Fitting a minibinder to PGRP2 amidase

The PGRP2 amidase sequence used here begins with a strand rich in aromatic and leucine side chains. A 66-residue minibinder covers this surface, pairing its own first strand with the target's backbone and resting a helix against the rings. All structures and binding effects described here come from computation rather than measurement.

Target: WRFYSLLLSLGQECPAIHPRCRWGAAPYKGRPTPLQLPLGFLYVHHTYVPASPCTTFARCAANMRSMQRFHQDTQGWDDIGYSFVVGSDGYVYEGRGWHRMGAHTRGRNSRGFGVAFVGNYTATLPTEAALRTVRDELPSCALRAGLLRPDYKVLGHRQLVHTDCPGDALFGLLRTWSLPHRSPP

Starting binder: GLTITLHVLENDKHRFNIIEYKDGNYVVYYVYKVDINSEDYESTLIKTLYTEKAFKAELEEIKRKY

Each variant makes one or more swaps in the running best, initially the starting binder. Swaps carry forward only when their variant takes its place.

Problem: Is the Leu6→Ser + His7→Gln + Leu9→Phe variant a stronger binder than the running best?

Solution: No, it is predicted to be much weaker. These first-strand residues originally touch the target's Trp1, Phe3, Ser5 and Leu8. The variant cannot be placed reliably, so its contacts are unknown.

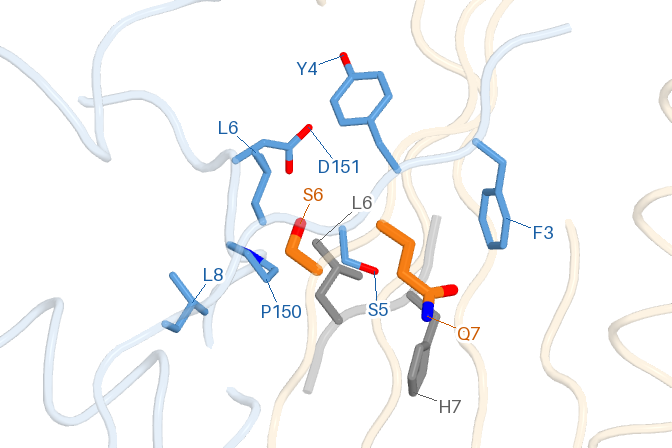
Leu6→Ser and His7→Gln near target Phe3, Ser5 and Leu8, with old side chains gray, new ones orange and target residues blue. Dashes in these pictures mark polar contacts in a single prediction; some don't hold up in repeat predictions, and the text doesn't count them.

Problem: Does Leu45→Phe undermine what the running best already does well?

Solution: Yes, predicted binding falls. This fourth-strand leucine has no steady partner, whereas phenylalanine reaches the target's His99. The binder shifts and gains other contacts too, leaving the decline unexplained.

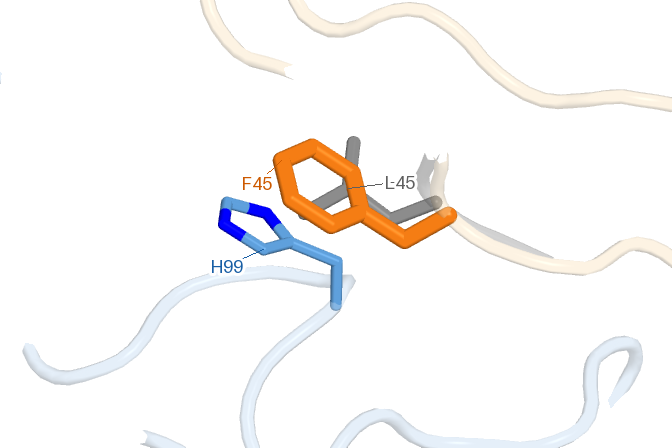
Leu45→Phe beside target His99, with the old binder overlaid on the new pose.

Problem: Would Ile4→Val + Leu9→Gly + Glu39→Arg make a stronger or weaker binder?

Solution: Far weaker, by prediction. No dependable pose emerges. Glycine removes the side chain lying against target Trp1 and Phe3, arginine reverses a loop charge paired with target Arg108, and valine shortens a side chain touching target Leu8. Any could contribute.

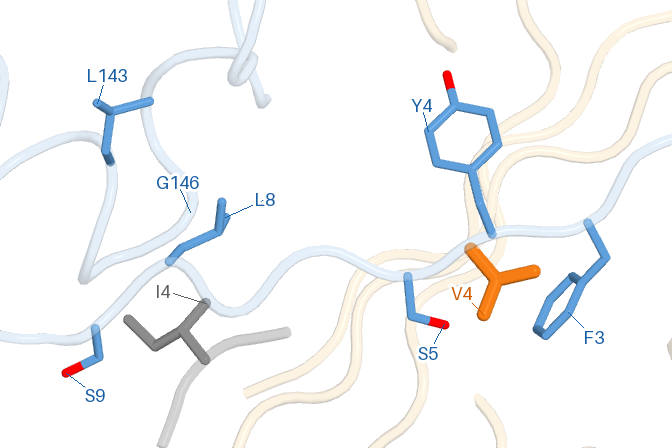
Ile4→Val near target Leu8 and Ser9, with the variant overlaid on the earlier pose.

Problem: Is the Ile4→Gln + Phe16→Leu variant a stronger binder than the running best?

Solution: Yes, it is predicted to be much stronger and becomes the running best. Gln4 keeps the backbone hydrogen bond to target Leu8 but trades packing there for contact with target Ile17 and a hydrogen bond to target Pro15's backbone. On the second strand, Leu16 only grazes target Trp1, where phenylalanine packed. The binder shifts, bringing its Leu2 against target His18. Neither swap can claim the gain alone.

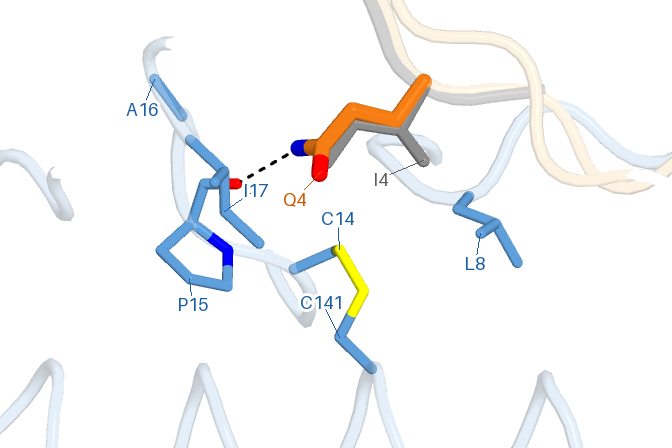
Ile4→Gln near target Leu8, Pro15 and Ile17, with the old binder overlaid on the new pose.

Problem: Does Asn11→Ser + Tyr26→Lys undermine the running best?

Solution: Yes, modelled binding drops sharply. Ser11 still touches target Trp1, but Lys26 gives up the third-strand tyrosine's contact with target Cys21. The binder's Tyr30 and Tyr32 also lose contacts, suggesting that this strand sits less snugly.

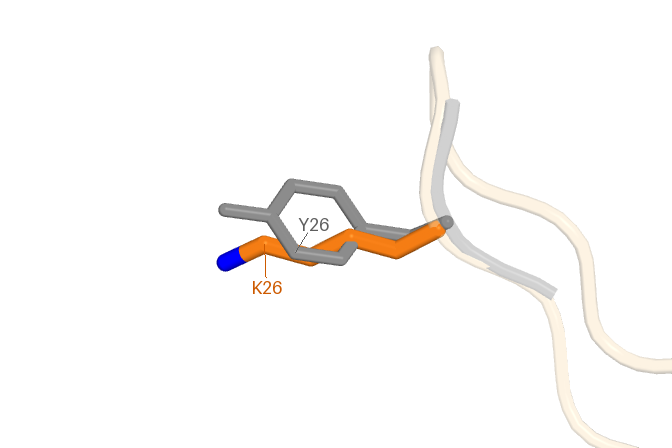
Tyr26→Lys, with the old binder overlaid on the new pose and no target residue near enough to draw.

Problem: With Glu42→Asp, would you expect a stronger or weaker binder?

Solution: Much weaker, in the prediction. This loop glutamate brushes the target's Gln36, Leu37 and Pro38, while aspartate brushes only Leu37. The charge is unchanged, so the cost may be indirect: binder Ser43 loses a hydrogen bond to target Gln36, and binder Tyr32 leaves target Leu147.

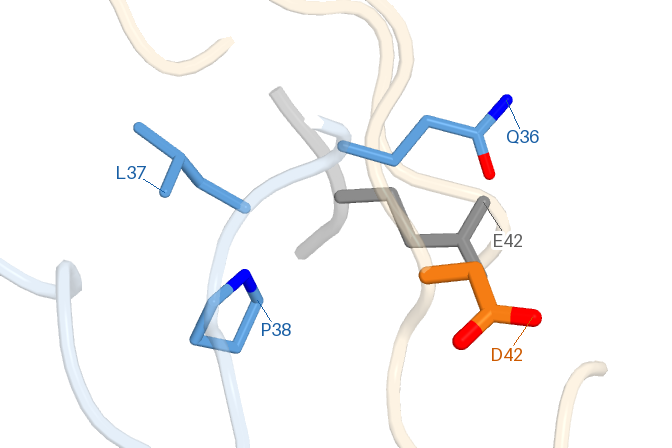
Glu42→Asp beside target Gln36, Leu37 and Pro38.

Problem: Is the Gln4→Val + Val8→Ile + Arg15→Leu variant a stronger binder than the running best?

Solution: No, it is computed to be far weaker. Val4 lies against target Leu8, dropping glutamine's contacts with target Pro15 and Ile17. Ile8 stays on target Tyr4, while Leu15 loses arginine's glancing touch there. The pose shifts and binder Leu2 leaves target Ala16, Ile17 and His18, a plausible source of the loss.

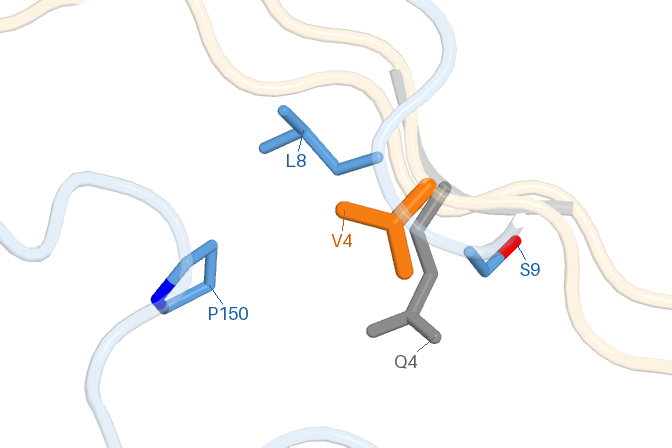
Gln4→Val near target Leu8, Ser9 and Pro150, with the old binder overlaid on the new pose.

Problem: Does Leu45→Phe undermine what the present running best does well?

Solution: No, it improves predicted binding and is carried forward. Leu45 now already touches target His99, and a flat ring may fit that histidine better, although binder Leu6 stops packing against target Leu6. The same swap hurts the starting binder, so its value depends on its surroundings.

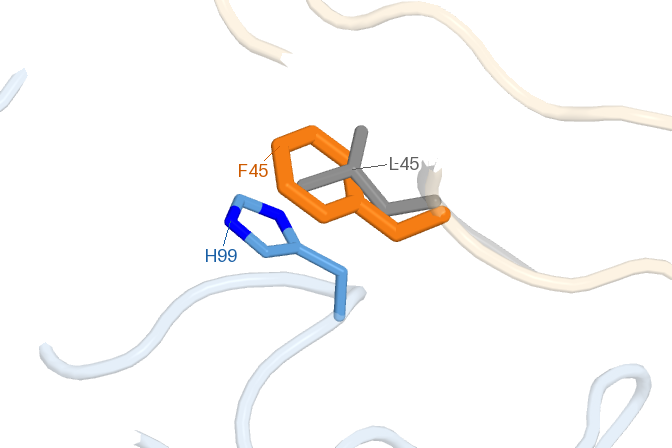
Leu45→Phe beside target His99.

Problem: Would Val8→Ile + Thr44→Glu + Phe45→Leu give a stronger or weaker binder?

Solution: A much weaker one, as modelled. Ile8 retains target Tyr4, Leu45 retains target His99, and Glu44, like threonine, only skims the target loop around Leu35. Binder Thr3 loses target Leu7. Undoing the helpful phenylalanine probably matters, but the contacts hardly explain so large a drop.

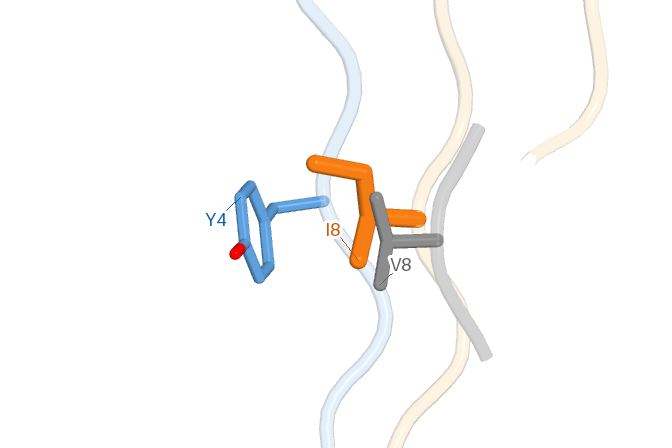
Val8→Ile beside target Tyr4.

Problem: Is the Gln4→Val + Asp23→Glu + Asn37→Glu variant a stronger binder than the running best?

Solution: Yes, it is predicted to be stronger and becomes the running best. On the second strand, Glu23 keeps aspartate's salt bridge to target Arg22 and adds a hydrogen bond to target His18, plausibly through its longer reach. Val4 preserves the backbone pairing and packs against target Cys14 and Ile17 instead of Leu8 and Ile17. Loop position 37 has no steady partner before or after. Valine at position 4 also appears in losing variants, so the credit stays with the combination.

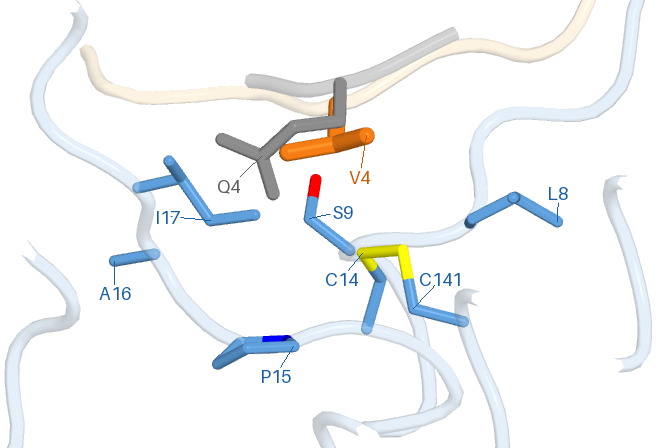
Gln4→Val among target Leu8, Ser9, Cys14 and Ile17.

Problem: Does Val8→Leu + Leu9→Lys undermine the running best?

Solution: Yes, predicted binding falls steeply, and the pose becomes uncertain. Val8 normally pairs with target Tyr4, and Leu9 covers target Trp1 and Phe3. Leucine favors strands less than valine does, and lysine brings charge to a greasy patch, so either could be responsible.

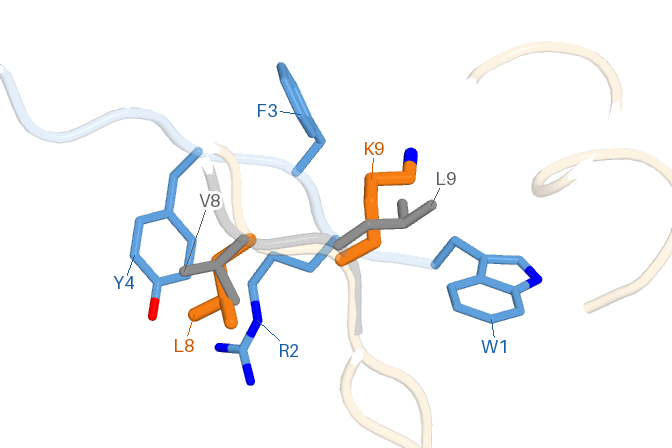
Val8→Leu and Leu9→Lys near target Trp1, Phe3 and Tyr4, with the variant overlaid on the earlier pose.

Problem: After Phe45→Asn + Phe55→Leu + Tyr66→Phe, would you call the binder stronger or weaker?

Solution: Far weaker, by computation. Asn45 lets go of target His99, and Leu55, in the helix, lets go of target Phe3. The terminal Phe66 still meets target Trp1. The two lost rings are the likeliest causes, though neither is tested alone.

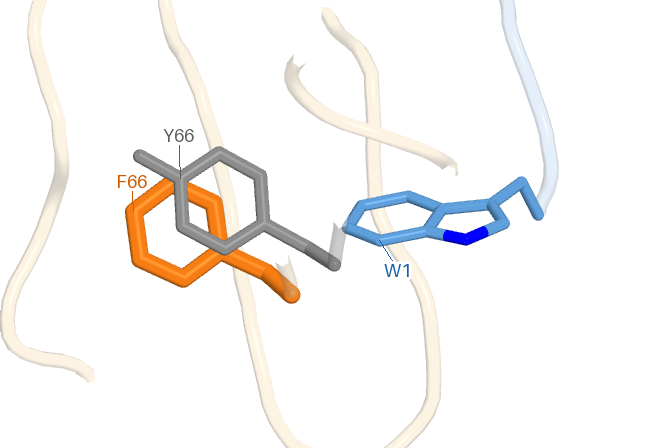
Tyr66→Phe beside target Trp1.

Problem: Is the Ile19→Thr + Glu23→Phe + Phe45→Lys variant a stronger binder than the running best?

Solution: No, it is expected to be much weaker. The pose shifts, and second-strand position 19 moves from target Ala145 to Pro150. Phe23 cannot reproduce glutamate's polar bonds to target His18 and Arg22, and Lys45 loses target His99. New contacts elsewhere apparently fail to compensate.

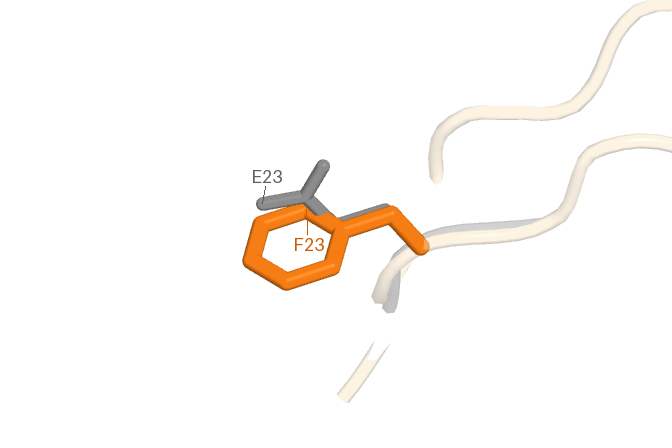
Glu23→Phe, with the old binder overlaid on the new pose and no target residue within drawing range.

Problem: Does Leu6→Met undermine what the running best does well?

Solution: Yes, severely in the prediction. Methionine keeps the backbone bond to target Leu6 and the packing against target Leu8 and Ala145. Nearby, however, binder Leu2, Thr3 and Val4 lose target Tyr91, Leu7 and Ile17, respectively. The longer, unbranched side chain may unsettle the start of the strand.

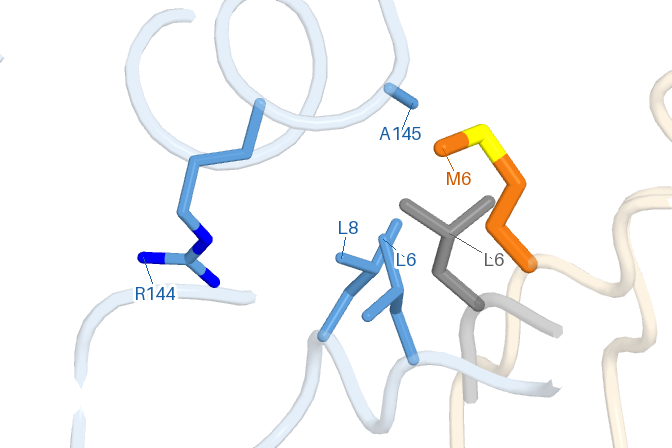
Leu6→Met among target Leu6, Leu8, Arg144 and Ala145.

Problem: Would Glu23→Asp + Tyr26→Lys + Phe45→Leu leave the binder stronger or weaker?

Solution: Much weaker, as predicted. The binder shifts and all three positions disengage, giving up the target's His18, Pro19, Cys21, Arg22 and His99. Asp23 and Leu45 both make contacts in earlier designs, which casts suspicion on Lys26 without isolating it.

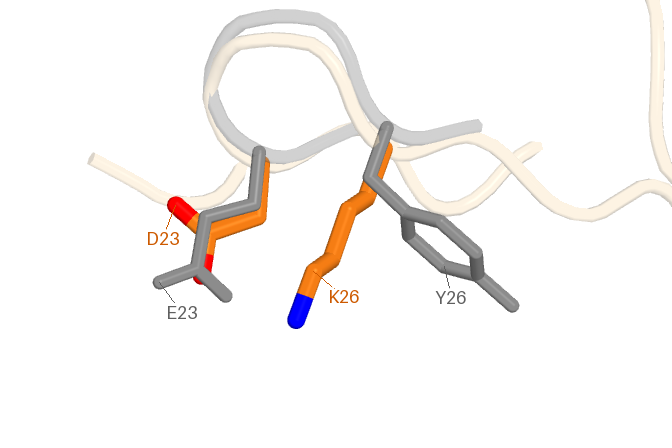
Glu23→Asp and Tyr26→Lys, with the old binder overlaid on the new pose and no target residue close enough to show.

The best design overall carries Ile4→Val + Phe16→Leu + Asp23→Glu + Asn37→Glu + Leu45→Phe. It is predicted to bind far better than the start, with a confidently modelled interface.

Final binder: GLTVTLHVLENDKHRLNIIEYKEGNYVVYYVYKVDIESEDYESTFIKTLYTEKAFKAELEEIKRKY

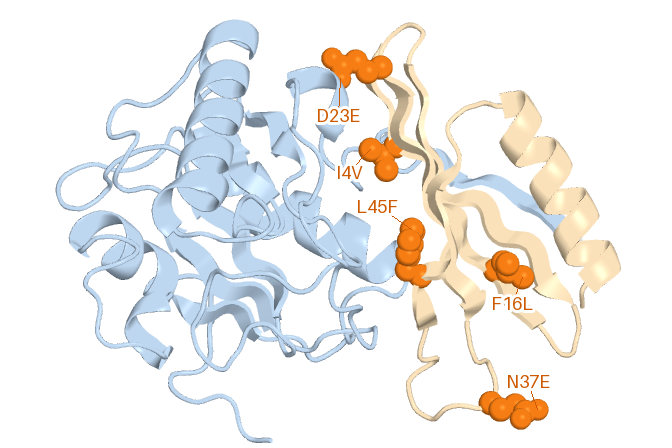
The final complex, with the target pale blue, the binder pale orange and side chains that differ from the start as orange spheres.

The predictions favor a binder that pairs with the target's opening strand through the backbone at binder positions 4, 6, 8 and 10. Leucine suits position 6 and valine position 8, while position 4 accepts glutamine or valine in poses where it reaches target Ile17. The target's Trp1 and Phe3 call for hydrophobic cover, supplied by binder Leu9, Phe55, Leu59, Ile62 and Tyr66.

Beyond that strand, the favored design sets Leu2 against target His18 and Tyr91, a long acidic side chain at 23 against target His18 and Arg22, and Tyr26 over target Pro19 and Cys21. Aromatic rings at binder positions 30, 32 and 45 gather around target His99, although Phe45 helps only after positions 4 and 16 change.

The clearest swaps to avoid are Leu6→Met and Glu42→Asp, each conservative on paper yet very costly to predicted binding. Replacing binder Leu9, enlarging Val8 or putting lysine at 26 also looks unfavorable, though that evidence comes only from combined swaps.